Side-chain preferences of an antibody Fv modelled against an MXAN-0049 immunity protein

A tryptophan on a β-strand, surrounded by leucines, a valine and a tyrosine, was the landmark of the site studied here. The target was the Immunity MXAN-0049 protein domain-containing protein from Microbulbifer, possibly represented by only one domain. All structures and outcomes below came from computational prediction, and no binding was measured in the laboratory.

Target sequence: MCRRIYKRDGATEADIGILTFCSLVLTEGAWSELKEIAERYGHLLPWQYGERRLWLWNVTNVANVLDRDRSSFNHFGGVSHPVFTADKLTDNPVFKLREDNYTAIYCTYTFRQLIENHNFTGLEFEALDVA

Starting antibody Fv: VH: EVQLVESGGGLVRPGRSLRLSCTVSGFNIEDYEISWVRQAPGKGLEWISFILEIFGILTKEYAASVKGRFTISRDDSKNIAYLQMNSLKTEDTAVYYCTRQSIELPGQPSPRGMDVWGQGTTVTVSS VL: DIQMTQSPSSLSASVGDRVTITCRTSQDIKNYLAWYQQKPGKAPKLLIFDATKLQTGVPSRFSGSGSGTVFTLTISSLQPEDFAAYYCQQSYGDRYTFGQGTRLEIK

Modelled complex:
């Protein structure tokens, strides 16, 4: 099962957020539980506002997991309807695509389960097709 | 012109509730940190609460003296911040100010001071 | 919470004097310190932000110095309109705190 990660409109009290340009934002509580997966599949940059800490997570895992024959592309060559190859998702719990110019963050059930098991708020998940 | 105007103060008995409003003009409330600061008669300034947004995450904090009783909120479409004050005590008697502060952003100078204040609204809690 | 202690609690001075007010903090707050002036019956007015920077419209006789745990507000040549209370305030911690205030009286 593969998902696109997004955020509903408006600021909320949340454990995890999204910047408009494809970085995740982790509060201290979320960072404490997610740092290992975040460092494995990206880079963490701390940012402080006084004593408050946030962590900018740039997902750097660019995965070649798209089923190109079943996916749709717009006239600019970018993917408009992604379909993923199931066998290729196993080692890619969180990733970006070259085919959308790195503008979205995608995940598998492994990552979503981690978020749900800790009851972290702030992320929404859009179901995507897998072949 | 940048302006904050408090309203909703008054005389109430202990144990009751009040809601204060801070109506802002000349800036968008979501772009600044908004604080409530109070001053009891003849006393110094006491910070009460703030609300701010960094990277889409809304953060609220409260002084220990009011945590659990007071709730800060904002309505961005109306450009108003609120302070809901429940279970009021005589010690809550004060002039209540709302004030703003710039939010520090990476790579930008961020003046970290409460640069504009309202005139205050008086809350008196008396039996 | 971060304790903020001002000294002196009050002082009297003459027009033209150099006045120094000190703010000490219970922990390192870097430069997250502001100074405010408050006249009777009025809202506070920001004088200094980021420990040392003068707010727009504040006379140049006001200056701030210090970092970490000790901070100083200086008025280089006291004027009659400077009769007021002065407060330091930190914005480093999760909860902000003000100093207890310093009352400046003109002789």
């Amino acid at each position: 099962m593969c998902r696109r990660i997004y955020k509903r409109d408006g600021a909320t009290e949340a454990d995890i957020g999204i910047l408009t340009f494809c970085s995740l934002v982790l509060t201290e509580g979320a960072w404490s539980e997610l740092k290992e997966i975040a460092e494995r599949y990206g880079h963490l940059l701390p940012w402080q506002y006084g004593e408050r800490r946030l962590w900018l997570w740039n997902v750097t895992n660019v995965a070649n997991v798209l089923d190109r024959d079943r996916s749709s592309f717009n006239h600019f060559g970018g993917v408009s309807h992604p379909v993923f190859t199931a066998d290729k998702l196993t080692d890619n719990p969180v990733f970006k695509l070259r085919e959308d110019n790195y503008t979205a963050i995608y995940c598998t059930y492994t990552f979503r389960q981690l978020i749900e098991n800790h009851n972290f708020t702030g992320l929404e998940f859009e179901a995507l097709d897998v072949a | 012109e940048v302006q904050l105007v408090e309203s909703g103060g008054g005389l109430v008995r202990p144990g009751r509730s009040l809601r204060l409003s801070c109506t802002v003009s000349g800036f968008n409330i979501e772009d600044y940190e908004i604080s409530w600061v109070r001053q009891a008669p003849g006393k110094g300034l006491e910070w009460i609460s703030f609300i701010l947004e960094i990277f889409g995450i809304l953060t609220k904090e409260y002084a220990a003296s009011v945590k659990g009783r007071f709730t800060i909120s904002r309505d961005d479409s109306k450009n108003i911040a609120y302070l809901q004050m429940n279970s009021l005590k005589t010690e809550d008697t004060a002039v209540y100010y709302c004030t703003r502060q710039s939010i520090e952003l990476p790579g930008q100078p961020s003046p970290r001071g409460m640069d504009v204040w309202g005139q205050g609204t008086t809350v008196t809690v008396s039996s | 919470d971060i304790q903020m202690t001002q000294s002196p609690s009050s002082l009297s001075a003459s027009v033209g004097d150099r006045v120094t007010i000190t703010c000490r903090t219970s922990q390192d707050i870097k430069n997250y310190l502001a100074w405010y002036q408050q006249k009777p019956g009025k809202a506070p007015k920001l004088l200094i932000f980021d420990a040392t920077k003068l707010q727009t419209g504040v006379p140049s006789r006001f200056s701030g110095s210090g970092s970490g745990t000790v901070f100083t507000l200086t008025i280089s040549s006291l004027q009659p309109e400077d009769f007021a209370a002065y407060y330091c305030q930190q914005s480093y911690g999760d909860r902000y705190t003000f100093g207890q205030g310093t009352r400046l009286e003109i002789k």

Numbering runs sequentially along each chain rather than following an antibody convention. Antibody residues are labelled heavy-chain or light-chain, and all others belong to the target. Each design was made from, and compared with, the best one so far, called the reference.

(1) The first design carried leucine in place of heavy-chain Pro106, a CDR-H3 residue that rested against Trp47. The substitution was predicted to be beneficial, and this design became the reference. The leucine itself made no consistent contact, but heavy-chain Pro109 now met Trp47, while heavy-chain Ile103 and Pro111 met Tyr49. Heavy-chain Glu33 and Glu104 lost their contacts with Tyr49. Removing the proline's backbone constraint may have let the loop settle differently over the two aromatic rings.

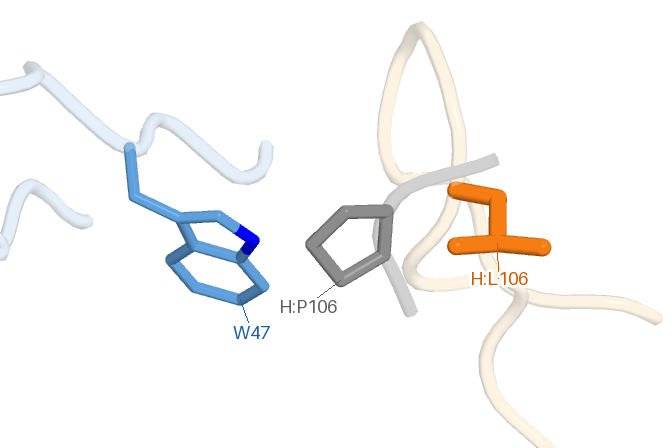
Leucine in place of heavy-chain Pro106 near Trp47, with the old side chain in gray, the new one in orange and the target in blue. Only one of the repeated predictions is pictured each time, with dashes for its possible hydrogen bonds; only those that persist from model to model count as bonds in the text.

(2) Serine in place of heavy-chain Ile57, methionine in place of heavy-chain Leu58 and glycine in place of light-chain Tyr92 were introduced together. In CDR-H2, the isoleucine had touched Gly17 and Val25, and the leucine had lain along Ala11, Thr12 and Glu13, with a backbone hydrogen bond to Thr12. In CDR-L3, the tyrosine had covered Gly50 and Glu51. The combination was computed to be strongly unfavorable. No reliable binding arrangement emerged, so the loss could not be assigned to one substitution.

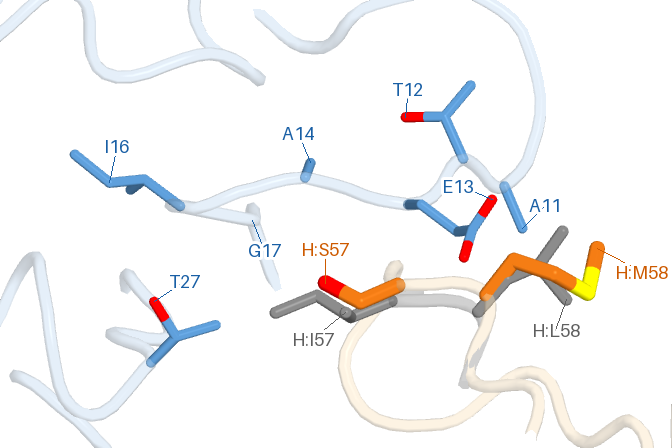
Serine and methionine in place of heavy-chain Ile57 and Leu58, laid onto the earlier pose beside Ala11, Thr12, Glu13 and Gly17.

(3) Tyrosine was put in place of heavy-chain Phe55, the CDR-H2 residue nestled among Leu19, Val25, Trp47 and Leu56. The change was predicted to be deleterious. The new ring kept the first three partners but lost Leu56, and heavy-chain Ile54 parted from Trp47. A hydroxyl is costly to bury among nonpolar side chains, and it probably disturbed the seating of the ring.

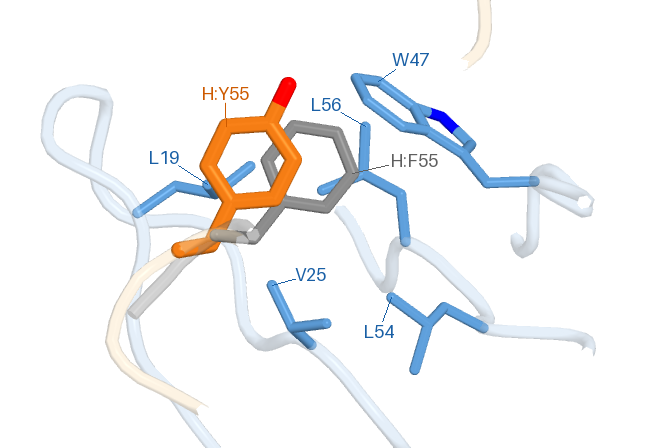
Tyrosine in place of heavy-chain Phe55, among Leu19, Val25, Trp47 and Leu56.

(4) Threonine in place of light-chain Ser91 altered a CDR-L3 residue that only grazed Arg52. The predicted effect was neutral, and the reference was retained. Threonine stayed just as marginal, so its extra methyl group apparently had little to engage.

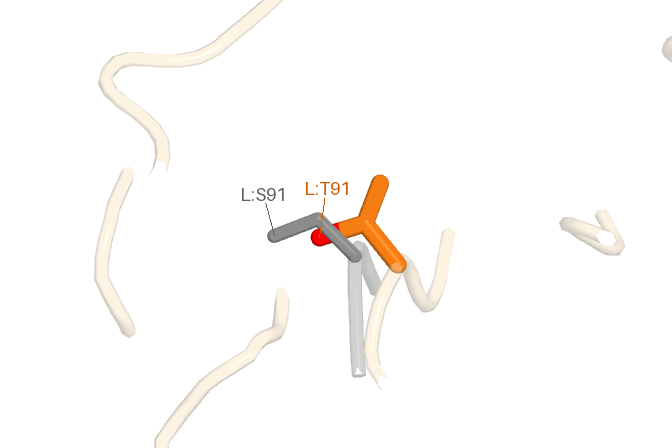
Threonine in place of light-chain Ser91, with no target residue near enough to be drawn.

(5) Leucine was tried in place of light-chain Gly93, whose backbone donated or accepted a hydrogen bond with Arg52. This was computed to be unfavorable. Leucine leaned on Glu51, but the bond to Arg52 disappeared, as did the contacts of light-chain Gln27 with Glu51 and light-chain Tyr32 with Gly50. Glycine may have allowed a close approach to this target loop that a larger residue obstructed.

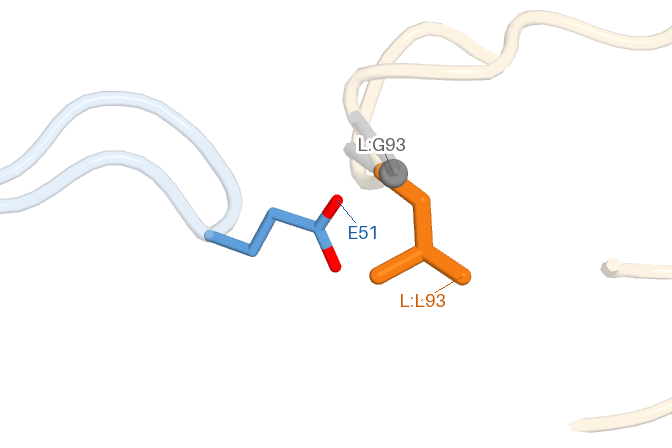
Leucine in place of light-chain Gly93, beside Glu51.

(6) Serine in place of light-chain Tyr92 removed a residue that lay over Gly50 and Glu51 and shared a backbone hydrogen bond with the latter. The substitution was predicted to be neutral and was not kept. Serine scarcely reached Glu51, but heavy-chain Glu33 and Leu52 engaged Tyr49, and heavy-chain Gly56 formed a backbone bond with Thr12. These gains may have offset the loss.

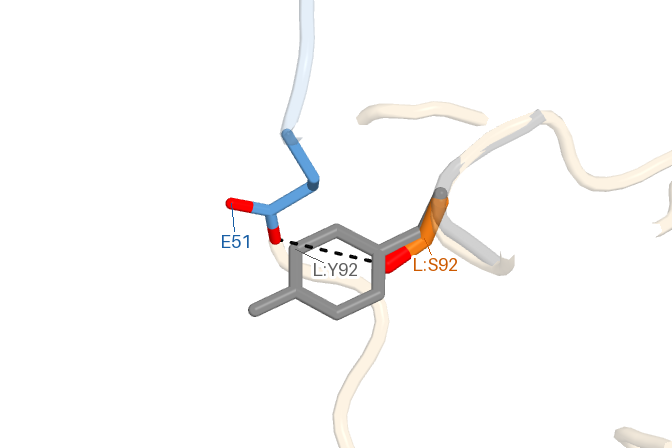
Serine in place of light-chain Tyr92 near Glu51, with the old binder laid onto the new pose.

(7) This design combined asparagine in place of heavy-chain Phe55, proline in place of heavy-chain Ile103 and phenylalanine in place of light-chain Tyr32. The first position had filled the hydrophobic patch around Trp47, and the second had touched Tyr49. The third, in CDR-L1, had contacted Tyr49 and hydrogen-bonded to the Gly50 backbone. Prediction found the set severely deleterious. The antibody could no longer be placed with confidence. A small polar amide in the hydrophobic patch was a plausible cause, though it was not tested alone.

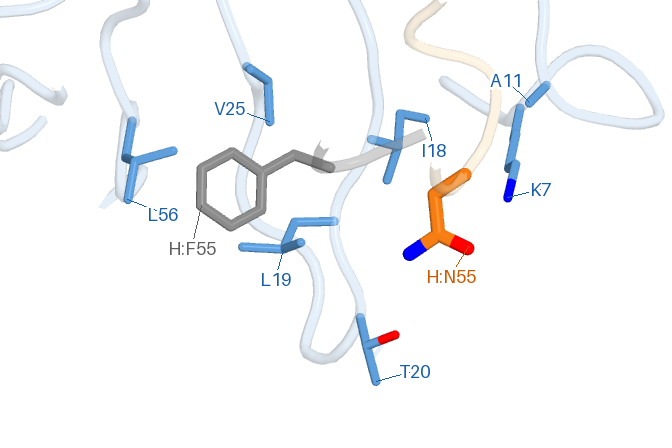
Asparagine in place of heavy-chain Phe55, laid onto the earlier pose near Leu19, Val25 and Leu56.

(8) Leucine in place of heavy-chain Ile57 changed the branching of a side chain that touched Gly17 and Val25. The computed result was neutral, leaving the reference as it was. Leucine preserved both contacts and added Ala14, suggesting that either aliphatic shape suited this surface.

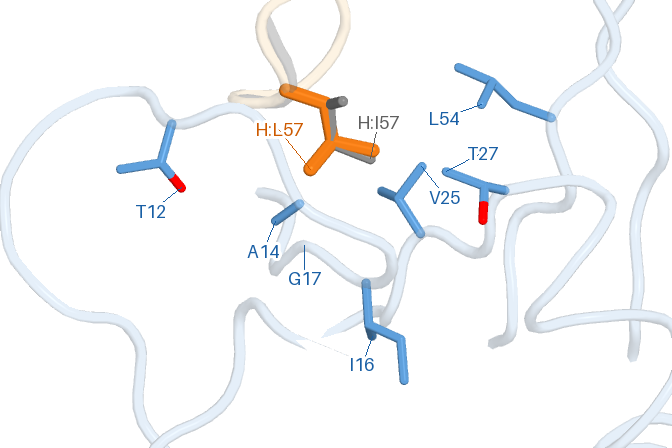
Leucine in place of heavy-chain Ile57, near Ala14, Gly17 and Val25.

(9) Asparagine in place of heavy-chain Glu53 accompanied proline in place of light-chain Gly93 and phenylalanine in place of light-chain Asp94. The glutamate had touched Ala11, while the two light-chain residues had made backbone hydrogen bonds to Arg52 and Glu51, respectively. Together they were computed to be unfavorable. Asparagine still met Ala11 and proline reached Tyr49 and Gly50, but phenylalanine only brushed Glu51, and both hydrogen bonds were gone. As in design 5, replacing the glycine coincided with lost light-chain bonds, although its share here was uncertain.

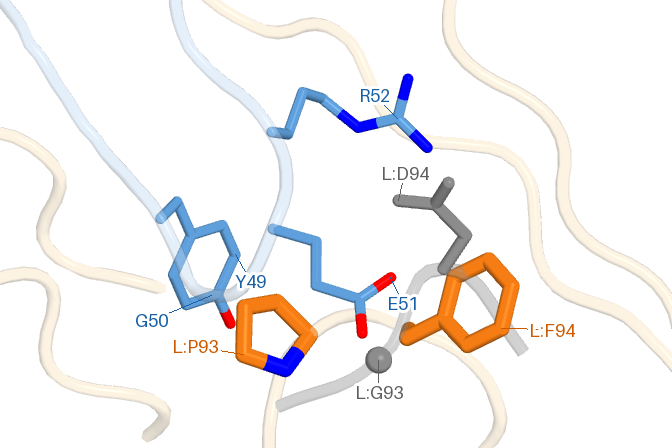
Proline and phenylalanine in place of light-chain Gly93 and Asp94, beside Tyr49, Gly50, Glu51 and Arg52.

(10) Phenylalanine was placed in CDR-H2 in place of heavy-chain Leu52, which had only slight contact with Tyr49. The change was predicted to be neutral and was set aside. The ring did settle against Tyr49, but extra nonpolar contact here seemed to be worth little.

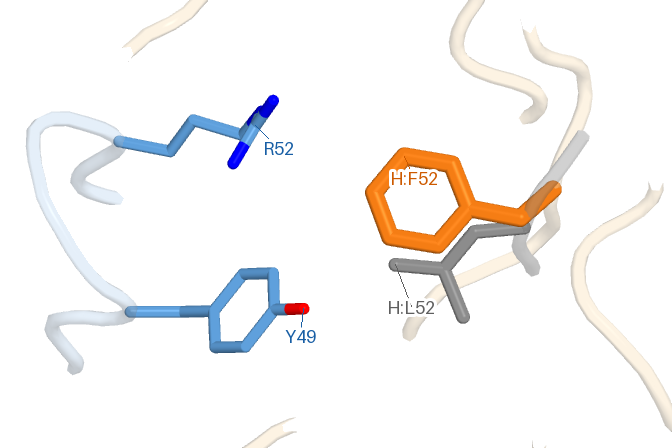
Phenylalanine in place of heavy-chain Leu52, near Tyr49 and Arg52.

(11) Alanine in place of heavy-chain Glu53, leucine in place of heavy-chain Ile103 and serine in place of light-chain Tyr92 altered the contacts with Ala11, Tyr49 and the Gly50–Glu51 pair, respectively. Their joint effect was computed to be neutral, and none was retained. Leucine kept Tyr49, whereas the two small residues largely withdrew from the target. New heavy-chain hydrogen bonds to Thr12, Tyr49 and Gly50 may have compensated, much as in design 6.

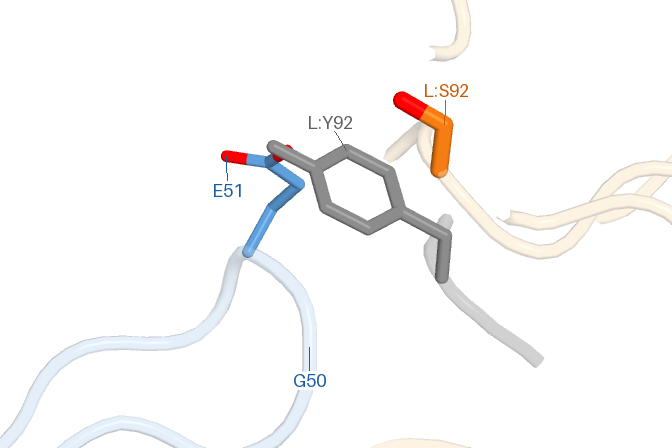
Serine in place of light-chain Tyr92, beside Gly50 and Glu51.

(12) Tyrosine in place of heavy-chain Leu105 and serine in place of heavy-chain Gln108 were joined by tryptophan in place of light-chain Tyr32. The leucine had touched Trp47, the glutamine had no regular partner, and the light-chain tyrosine had contacted Tyr49 and Gly50. The prediction was neutral, so the reference stood. Both new rings kept the existing packing, and serine remained unengaged. The hydrogen bond to the Gly50 backbone was lost, which suggested that it was dispensable in this setting.

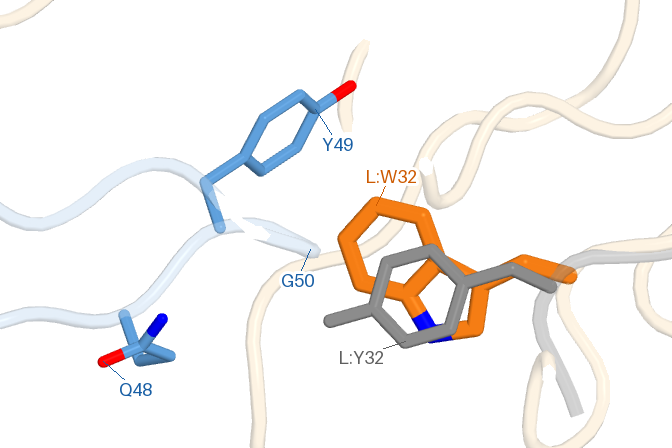
Tryptophan in place of light-chain Tyr32, near Gln48, Tyr49 and Gly50.

(13) Histidine in place of heavy-chain Leu58 was combined with aspartate in place of light-chain Ser91 and lysine in place of light-chain Asp94. The leucine had spanned Ala11 to Glu13, the serine had grazed Arg52, and the original aspartate had bonded to Glu51 through its backbone despite their like charges. The design was predicted to be deleterious. The antibody shifted on the target, and histidine retained only Ala11. The new aspartate hydrogen-bonded to Tyr49, and lysine kept the backbone bond without forming a salt bridge. Losing the backbone pairing with Thr12 may have outweighed the relief of charge repulsion.

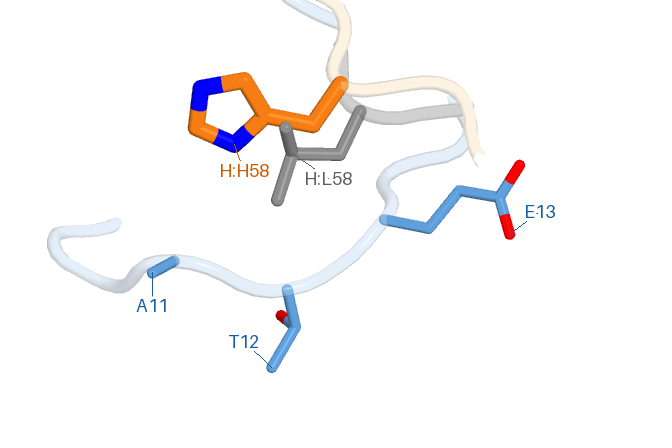
Histidine in place of heavy-chain Leu58, beside Ala11, Thr12 and Glu13.

(14) Glutamine in place of heavy-chain Glu33, lysine in place of heavy-chain Leu105 and leucine in place of light-chain Tyr96 were tested together. The old leucine had rested on Trp47, whereas the CDR-H1 glutamate had skimmed Tyr49 and the light-chain tyrosine had skimmed Tyr49 and Arg52. The set proved neutral in the computation and was not adopted. Lysine made a backbone hydrogen bond to Trp47, glutamine remained peripheral, and the new leucine had no lasting contact. None of the three original side chains appeared essential.

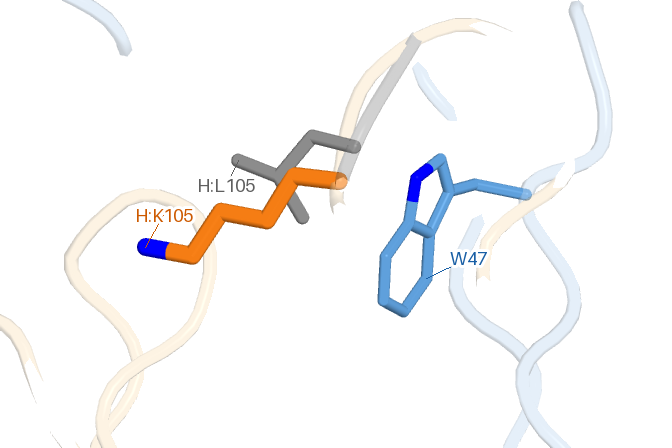
Lysine in place of heavy-chain Leu105, near Trp47.

(15) Isoleucine in place of heavy-chain Phe55 put a branched aliphatic group where the ring had met Leu19, Val25, Trp47 and Leu56. This single substitution was computed to be highly unfavorable. Isoleucine reached Leu54 instead of Leu56, and heavy-chain Leu58 lost Glu13 and its backbone bond to Thr12. A new salt bridge from heavy-chain Glu53 to Lys7 did not compensate. Hydrophobicity alone seemed insufficient, and the reach and flatness of the ring probably helped to position CDR-H2.

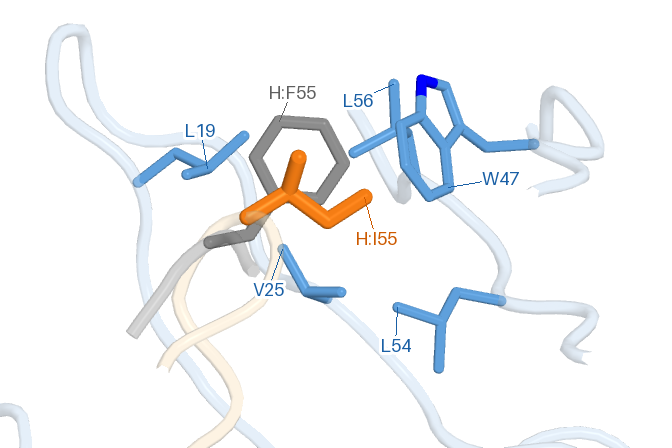
Isoleucine in place of heavy-chain Phe55, among Leu19, Val25, Trp47, Leu54 and Leu56.

(16) Phenylalanine in place of heavy-chain Leu58 enlarged the residue that lay along Ala11, Thr12 and Glu13 and paired with the Thr12 backbone. The predicted effect was deleterious. All three packing contacts survived, but the hydrogen bond did not, and heavy-chain Glu53 left Ala11. As with histidine, a ring here may have held the two backbones apart.

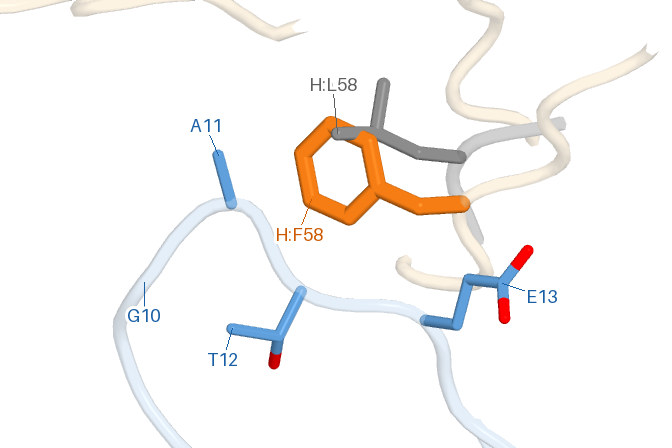
Phenylalanine in place of heavy-chain Leu58, beside Ala11, Thr12 and Glu13.

(17) Aspartate in place of heavy-chain Leu52 came with isoleucine in place of heavy-chain Pro111 and arginine in place of light-chain Asp94. The leucine had brushed Tyr49, the proline had rested on it, and the light-chain aspartate had sat near the like-charged Glu51. The combination was computed to be favorable and became the reference. The new aspartate and heavy-chain Glu33 both formed salt bridges with Arg52. Arginine bridged to Glu28 and hydrogen-bonded to Glu51, while isoleucine made no sustained contact. Heavy-chain Gln101 and Glu104 gained hydrogen bonds to Tyr49 and Trp47, respectively. Better charge pairing was the likely reason, although no substitution was isolated.

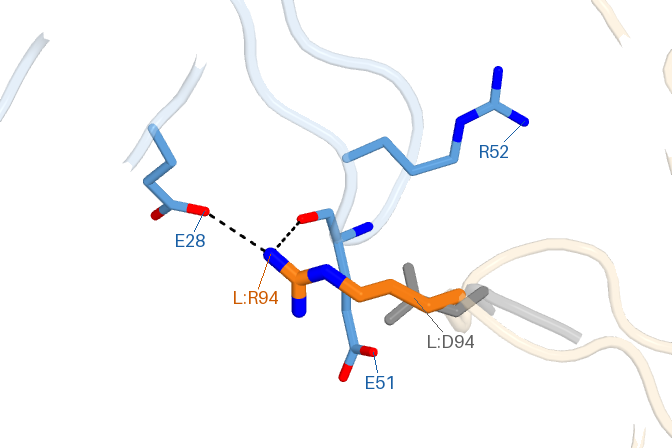
Arginine in place of light-chain Asp94, near Glu28, Glu51 and Arg52.

Design 17 was the best overall, carrying heavy-chain Asp52, Leu106 and Ile111 and light-chain Arg94. It was predicted to be far more favorable than the starting antibody, with moderate confidence in the modelled interface.

Final antibody Fv: VH: EVQLVESGGGLVRPGRSLRLSCTVSGFNIEDYEISWVRQAPGKGLEWISFIDEIFGILTKEYAASVKGRFTISRDDSKNIAYLQMNSLKTEDTAVYYCTRQSIELLGQPSIRGMDVWGQGTTVTVSS VL: DIQMTQSPSSLSASVGDRVTITCRTSQDIKNYLAWYQQKPGKAPKLLIFDATKLQTGVPSRFSGSGSGTVFTLTISSLQPEDFAAYYCQQSYGRRYTFGQGTRLEIK

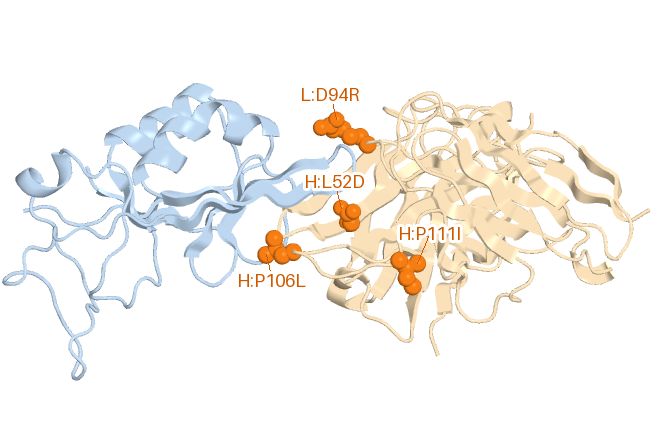
The final complex, with the target in pale blue, the antibody in pale orange and the substituted side chains as orange spheres.

The predictions favored an interface anchored by CDR-H2. They preferred phenylalanine at heavy-chain 55, against Leu19, Val25, Trp47 and Leu56, and leucine at heavy-chain 58, with its backbone paired to Thr12. Either isoleucine or leucine served at heavy-chain 57. In CDR-H3, leucine was preferred to proline at heavy-chain 106, where it touched Leu56 in the final model.

Around this core, the predictions favored acidic residues at heavy-chain 33 and 52 facing Arg52, and arginine at light-chain 94 facing Glu28 and Glu51. That charge pattern was supported only as a combination, and the design with lysine at light-chain 94 had shown no such benefit. Light-chain 93 was best left as glycine, whereas light-chain 92 and heavy-chain 105 tolerated varied side chains. The changes to avoid, on this computed evidence, were a polar group or loss of the ring at heavy-chain 55, an aromatic ring at heavy-chain 58, and bulk at light-chain 93.